The target is stage V sporulation protein G from an unclassified member of the Planctomycetota, and the sequence used here may be just one domain of it. The binder is a nanobody of 115 residues.

Target sequence: MVITEVKIKLMPGREDKLRAFCSVTLDDSLVIRELKVIEGSKGTFVAMPSRKLTEKCSRCGVKNHIRSFYCNECGAKLIPQKGFKDVKGNPKFHAEIAHPINTQAREYIQKTVLDAYGKEVQLSAQPGYKPSAMEDLTEE

Starting nanobody: QVQLQESGGGLVQAGGSLRLSCAVSGITSSDYDVYWYRQAPGKQRELVAIIEDDGTTNYADSAKGRFTISRDNTKNTVYLQMDNLKPEDTAVYYCNADYLPFSYWGQGTQVTVSS

The predicted pose of the binder on its target:
């Protein structure tokens, strides 16, 4: 597995931890979008794309948040699911939709994306900077 | 740094109202869900209300019909309006926000309902 392209879209401002959105292309063949560059207490790191957990209502089939008490469409009573827990033991109601399955892959993706992020930050300080074209990224 | 700060707690007589606020700082988007939990002395912490990033709400049976969760994305603040308060509502109230990849908690605000 080789990362053949990284695209970085820097976030405006510096008021939160989110510094950039990213996409990576694997082996010129597969793109993963919505990776994030995050400023943490131990420095900058890469977060994989994630989605909130949902479950279908057994009565009407509409998806609801996994902790919902009642279906937002039909009002049927739901049994809230407990979800997953993070490394600190707190409830986690989101799951990665793409993730490395071993440490070597995780470190490779992180190093490659963070190197590209650093280069993009340097470029952004130059006159005439044009942000990378990154289609369909959610800004929020 | 992302921080959640609850306010608006206090002492109130049964049948009264309080409005709790959860001010979210350090996030420039509204792409996060917020939960209100409460924990009474000697009891397990319980989920009371949910508001999702798109404004969709959901309530536990204990809160339904009496509590209203809302958000003001221009102020990055989530509210819990609590009406017709009962002594059983006495607890420390916590806001919790999911902002990937992290989950953030406030320090809590005390609500005390006297008979």
């Amino acid at each position: 597995m080789v990362i053949t392209e990284v695209k970085i879209k820097l976030m405006p401002g510096r008021e939160d931890k989110l510094r950039a959105f990213c996409s990576v292309t694997l082996d010129d063949s597969l793109v993963i979008r919505e990776l994030k560059v995050i400023e943490g207490s131990k420095g900058t790191f890469v977060a994989m794309p994630s989605r909130k957990l949902t479950e279908k209502c057994s009565r009407c089939g509409v998806k609801n948040h996994i902790r919902s008490f009642y279906c937002n469409e039909c009002g049927a009573k739901l049994i809230p699911q407990k979800g997953f827990k993070d490394v600190k033991g707190n409830p986690k109601f989101h799951a990665e939709i793409a993730h490395p399955i071993n440490t070597q892959a995780r470190e490779y993706i992180q190093k490659t994306v963070l190197d590209a992020y650093g280069k993009e930050v340097q470029l952004s300080a130059q006159p005439g900077y044009k942000p990378s074209a990154m289609e369909d990224l959610t800004e929020e | 740094q992302v921080q959640l700060q609850e306010s608006g707690g206090g002492l109130v007589q049964a049948g009264g109202s309080l409005r709790l606020s959860c001010a979210v700082s350090g996030i420039t988007s509204s792409d996060y869900d917020v939960y209100w939990y409460r924990q009474a002395p000697g009891k397990q912490r319980e989920l009371v209300a949910i508001i999702e990033d798109d404004g969709t709400t959901n309530y536990a049976d204990s809160a339904k019909g009496r509590f209203t969760i809302s958000r003001d994305n221009t102020k990055n603040t989530v509210y819990l309006q609590m009406d017709n308060l009962k002594p059983e509502d006495t607890a420390v109230y916590y806001c919790n926000a999911d902002y990937l990849p992290f989950s953030y908690w406030g320090q809590g605000t005390q609500v005390t309902v006297s008979s």

The site spans strands and loops of the target. At the outset, the nanobody's CDR1 reaches target Glu15 and Asp16, CDR1 and CDR2 meet Lys52 and His65, CDR2 and the framework lie along Arg67 to Asn72, and CDR3 covers Ile38, Phe45 and His94. Numbering is sequential along each chain, without an antibody scheme.

All structures and binding effects here are computed, so experiments might show something different. Each step tests one nanobody mutation against the parent sequence, meaning the best design so far.

## Step 1: position 50

What does aspartate do in place of Ile50, a CDR2 residue resting against target Arg67? The mutation is predicted to be deleterious, and no reliable complex emerges. Although aspartate could pair with arginine, this spot probably suits nonpolar contact with the arginine's long side chain.

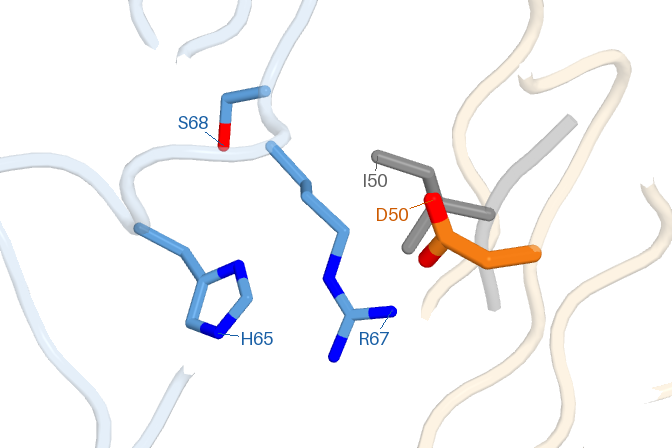
Aspartate in place of Ile50 near target His65, Arg67 and Ser68, with the old side chain gray, the new one orange and target residues blue. Only one of the repeated predictions is pictured each time, with dashes for its possible hydrogen bonds; some don't hold up in repeat predictions, and the text doesn't count them.

## Step 2: position 31

Asp31 in CDR1 has no consistent contact with the target, so how does phenylalanine fare there? It is predicted to be deleterious, leaving the binding geometry uncertain. The contacts do not explain this, though an exposed hydrophobic ring may be unfavorable.

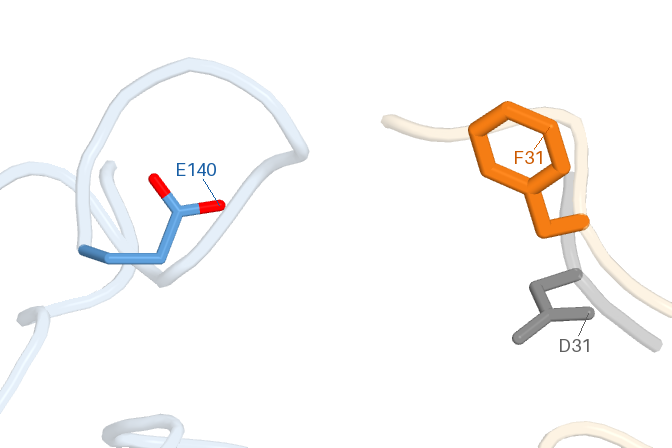
Phenylalanine in place of Asp31, with target Glu140.

## Step 3: position 30

What about glycine in place of Ser30, another CDR1 residue without a lasting contact? The predicted effect is neutral. Glycine also stays clear of the target, while nanobody Thr28 loses touch with target Glu15. The serine side chain seems to contribute little.

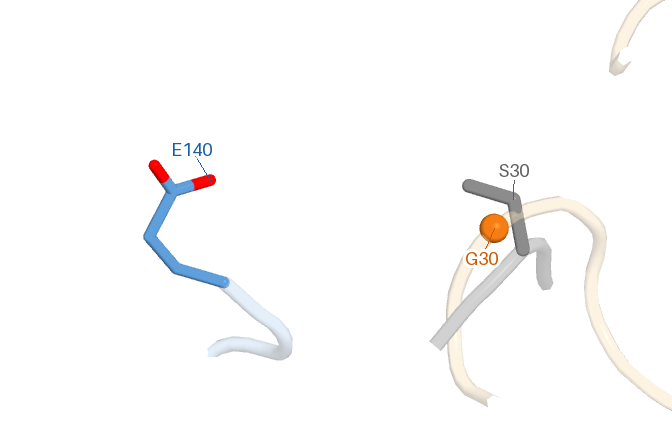
Glycine in place of Ser30, with target Glu140.

## Step 4: position 53

Can tyrosine stand in for Asp53 of CDR2, which forms a salt bridge with target Lys52? This is predicted to be deleterious, and the nanobody cannot be placed with confidence. A bulky, uncharged ring is probably a poor substitute for one of the three carboxylates around that lysine.

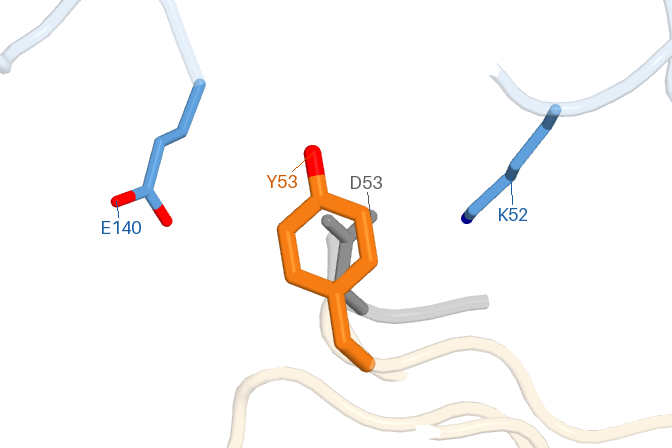
Tyrosine in place of Asp53, with target Lys52 and Glu140.

## Step 5: position 27

Ile27 in CDR1 only grazes target Glu15 and Asp16. What happens with threonine in its place? The mutation is predicted to be neutral. Threonine still brushes target Asp16, while nanobody Thr28 loses its hydrogen bond to that residue and nanobody Val2 leaves target Lys17. These contacts appear to be peripheral.

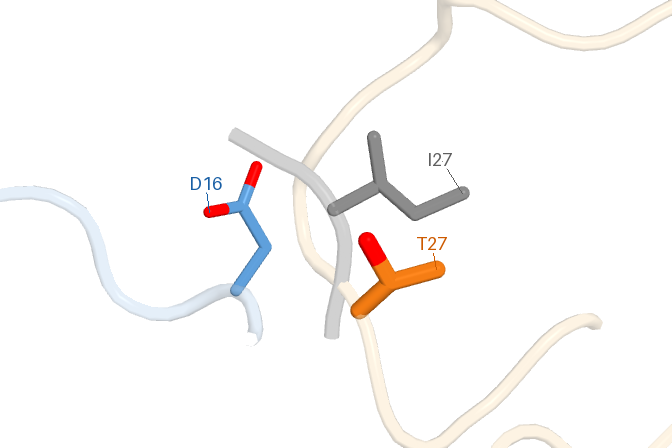
Threonine in place of Ile27, with target Asp16.

## Step 6: position 33

How does leucine do in place of Asp33, the CDR1 salt-bridge partner of target Lys52? The prediction is deleterious, with no dependable arrangement of the two proteins. Leucine has a roughly similar shape, which points to the missing charge as the likely cause.

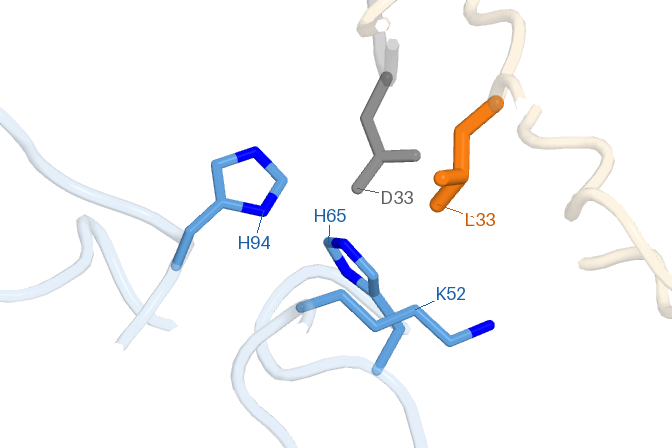
Leucine in place of Asp33, with target Lys52, His65 and His94.

## Step 7: position 98

What follows from glutamate in place of Asp98, which lies against target His94 from CDR3? It is predicted to be neutral. Glutamate leaves the histidine and just reaches target Phe93. Nanobody Tyr99 gains contact with target Leu18 as Thr28 loosens its hold on target Glu15 and Asp16, so gains and losses may cancel.

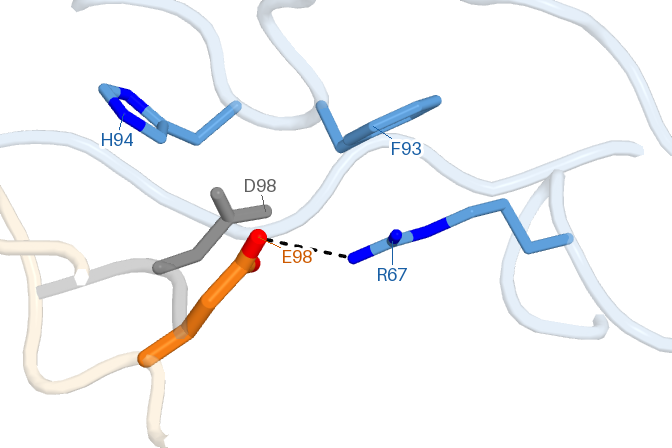
Glutamate in place of Asp98, with target Arg67, Phe93 and His94.

## Step 8: position 103

Ser103 in CDR3 lightly touches target Pro91. How does aspartate compare? This mutation is predicted to be deleterious, and the complex becomes uncertain. So faint a contact explains little, but a charge may be costly beside this partly nonpolar loop.

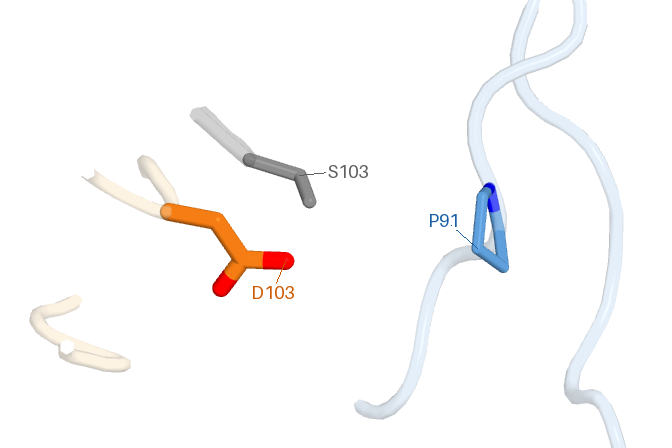
Aspartate in place of Ser103, with target Pro91.

## Step 9: position 101

What does threonine do in place of Pro101, a CDR3 residue nestled against target Ile38, Phe45 and Ala47? It is predicted to be strongly beneficial and enters the parent sequence.

Threonine only skims those three residues, but its neighbors rearrange. Nanobody Leu100 now meets target Leu18 and Ile38, and Tyr99 meets target Asp16, while Asp98 and Leu100 stop packing against target His94. Removing proline's backbone constraint probably lets the loop seat its leucine on a hydrophobic patch.

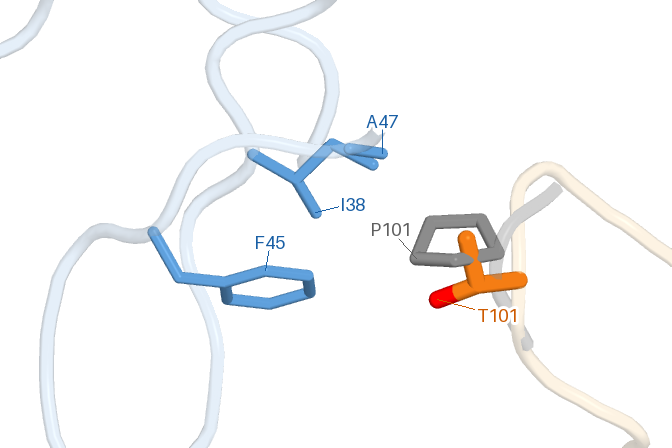
Threonine in place of Pro101, with target Ile38, Phe45 and Ala47.

## Step 10: position 35

Tyr35 in CDR1 lies against target His65 and hydrogen-bonds to it. What does tryptophan offer in its place? The effect is predicted to be neutral, so tyrosine stays. The larger ring spans target His65, Arg67 and Phe93, and that extra surface may just offset the lost hydrogen bond.

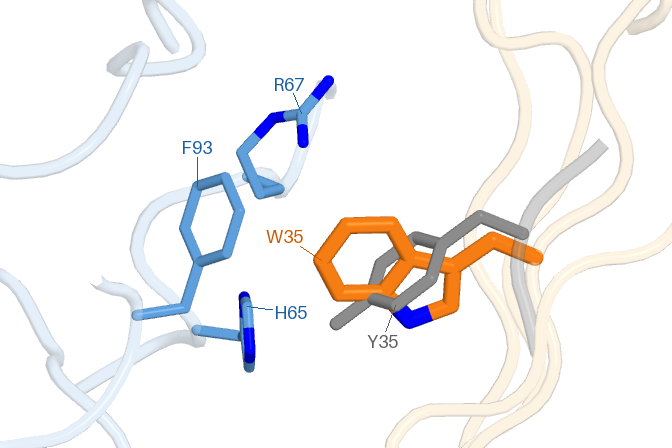
Tryptophan in place of Tyr35, with target His65, Arg67 and Phe93.

## Step 11: position 103

How does glutamine fare in place of Ser103, which now grazes target Asn90? It is predicted to be beneficial and is carried forward. Glutamine packs against target Phe93, while nanobody Tyr35 gains a hydrogen bond to target Arg67 and Leu100 reaches target Lys36. Length without charge may be what distinguishes it from aspartate, though that was tested in an earlier parent.

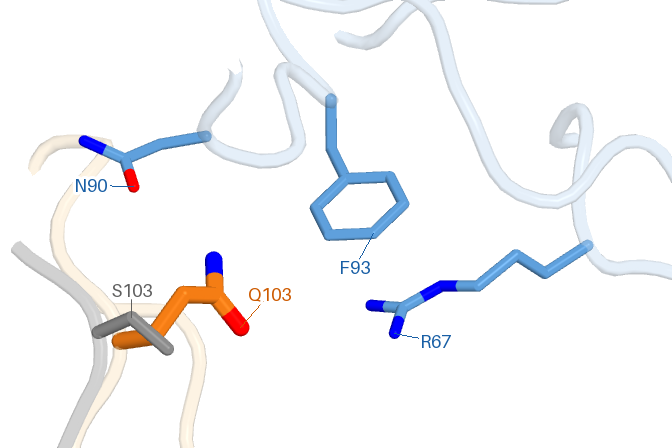
Glutamine in place of Ser103, with target Arg67, Asn90 and Phe93.

## Step 12: position 31

What about asparagine in place of Asp31, which still has no stable partner on the target? The prediction is neutral, and asparagine finds no partner either. Taken with the phenylalanine result, this suggests that a small polar residue suffices, charged or not.

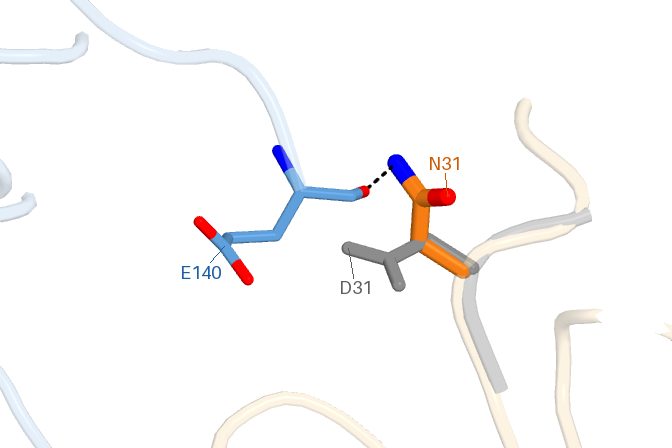
Asparagine in place of Asp31, with target Glu140.

## Step 13: position 35

In the current parent, Tyr35 both touches and hydrogen-bonds to target His65 and Arg67. What does tryptophan do in its place here? It is predicted to be beneficial and joins the parent sequence.

The ring again covers target His65, Arg67 and Phe93. In addition, the backbone of nanobody Thr101 hydrogen-bonds to target Lys92, and Glu52 and Asp61 pack against target His65 and Tyr70 respectively. Only Gln103 separates this parent from that of step 10, so the two mutations may cooperate around target Phe93.

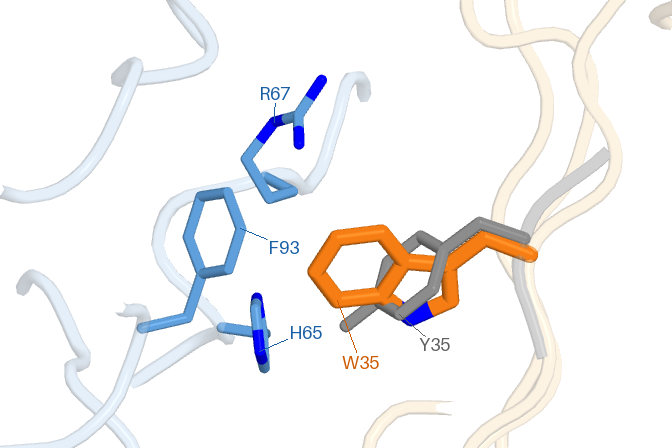
Tryptophan in place of Tyr35 in the Gln103 parent, with target His65, Arg67 and Phe93.

## Step 14: position 33

Can glutamine take the place of Asp33 and its salt bridge to target Lys52? The mutation is predicted to be strongly deleterious. Glutamine still touches the lysine and hydrogen-bonds to target His65, but it forms no ion pair. As with leucine, the loss of negative charge is the likely reason.

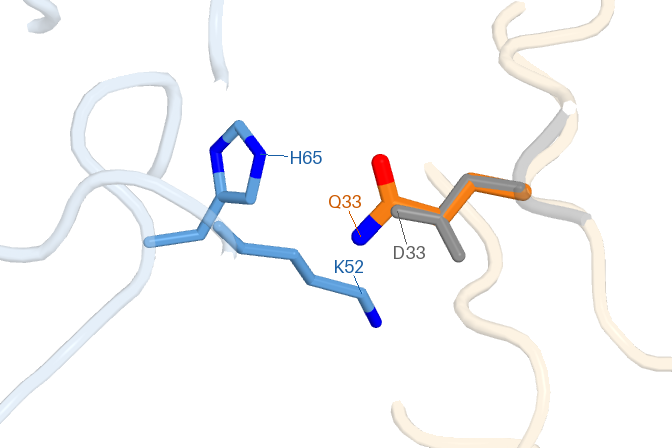
Glutamine in place of Asp33, with target Lys52 and His65.

## Step 15: position 58

Asn58 in CDR2 rests on target Ser68 and hydrogen-bonds to target Asn72 and the backbone of Phe69 and Tyr70. What happens with glycine in its place? A strongly deleterious effect is predicted. Glycine keeps none of these contacts, and nanobody Leu47 and Ile50 come away from target Arg67. The amide seems to anchor this whole stretch.

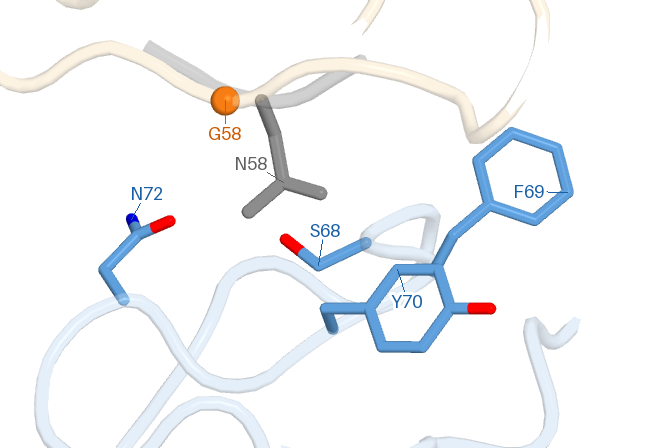
Glycine in place of Asn58, with target Ser68, Phe69, Tyr70 and Asn72.

## Step 16: position 99

How does asparagine do in place of Tyr99, a CDR3 residue that lies against target Asp16 and hydrogen-bonds to it? It is predicted to be strongly deleterious, and no trustworthy binding mode remains. Asparagine can donate hydrogen bonds, but probably lacks the reach and broad surface of the ring.

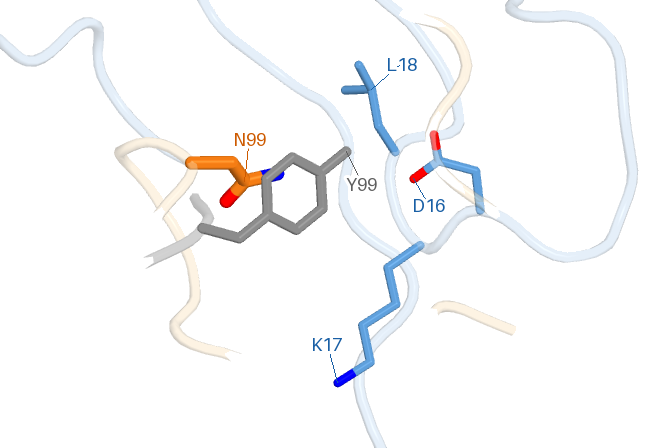
Asparagine in place of Tyr99, with target Asp16, Lys17 and Leu18.

## Step 17: position 98

Asp98 now hydrogen-bonds to target His94, so what does alanine do in its place? The predicted effect is strongly deleterious. Alanine makes no lasting contact, and hydrogen bonds vanish between nanobody Tyr37 and target Arg67 and between nanobody Thr101 and target Lys92. Since glutamate was tolerated in an earlier parent, a carboxylate here may help organize the polar contacts nearby.

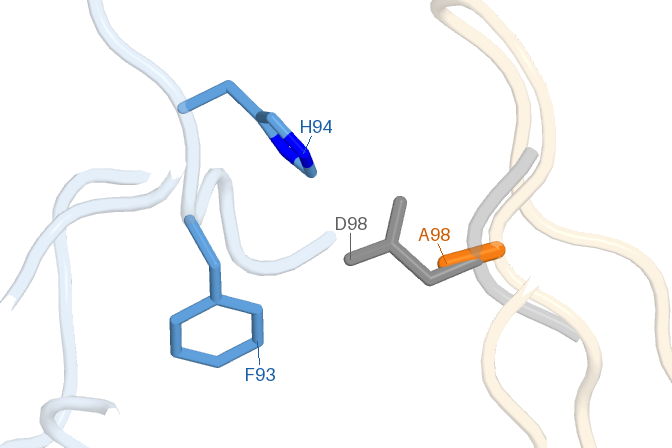
Alanine in place of Asp98, with target Phe93 and His94.

## Step 18: position 99

What about arginine in place of Tyr99, with its packing and hydrogen bond to target Asp16? This is predicted to be strongly deleterious. Arginine forms a salt bridge with the aspartate and touches target Leu18, but nanobody Leu100 loses that leucine and Thr101 loses a hydrogen bond to target Lys92. Both replacements suggest that the aromatic ring helps position CDR3.

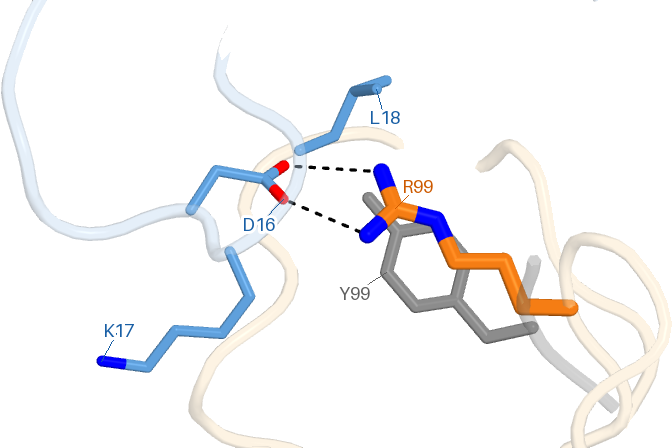
Arginine in place of Tyr99, with target Asp16, Lys17 and Leu18.

## What the target favors

The best design carries Trp35, Thr101 and Gln103. It has a confidently modelled interface and is predicted to be a large improvement on the starting nanobody.

Final nanobody: QVQLQESGGGLVQAGGSLRLSCAVSGITSSDYDVWWYRQAPGKQRELVAIIEDDGTTNYADSAKGRFTISRDNTKNTVYLQMDNLKPEDTAVYYCNADYLTFQYWGQGTQVTVSS

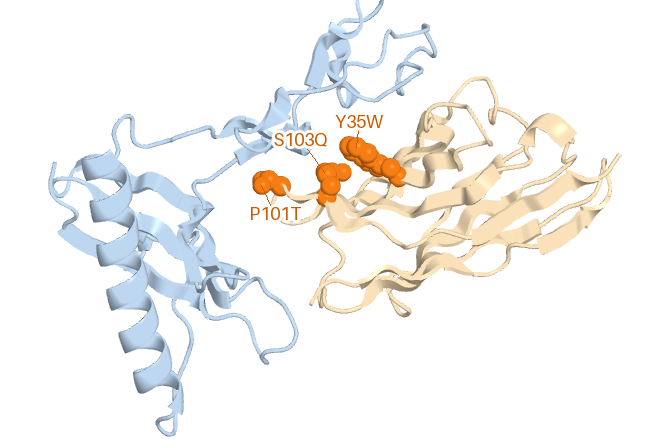
The whole final complex, with the target pale blue, the nanobody pale orange and the side chains that differ from the start as orange spheres.

The predictions favor an acidic cluster around target Lys52, supplied by nanobody Asp33, Asp53 and the untested Glu52. They also favor an amide at nanobody position 58 for the target's Ser68 to Asn72 loop, and a nonpolar residue at 50 against target Arg67. Target Phe93 is best met by tryptophan at 35 together with glutamine at 103.

In CDR3, the predictions favor a carboxylate at 98 near target His94, tyrosine at 99 against target Asp16, and threonine over proline at 101, with Leu100 lying on target Leu18 and Ile38. Nanobody positions 27, 30 and 31 tolerate the small replacements tried.

The changes to avoid, on these predictions, are removing the charge at 33, 53 or 98, introducing aspartate at 50 or 103, putting phenylalanine at 31, and giving up Asn58 or Tyr99, even when the replacement offers a new salt bridge.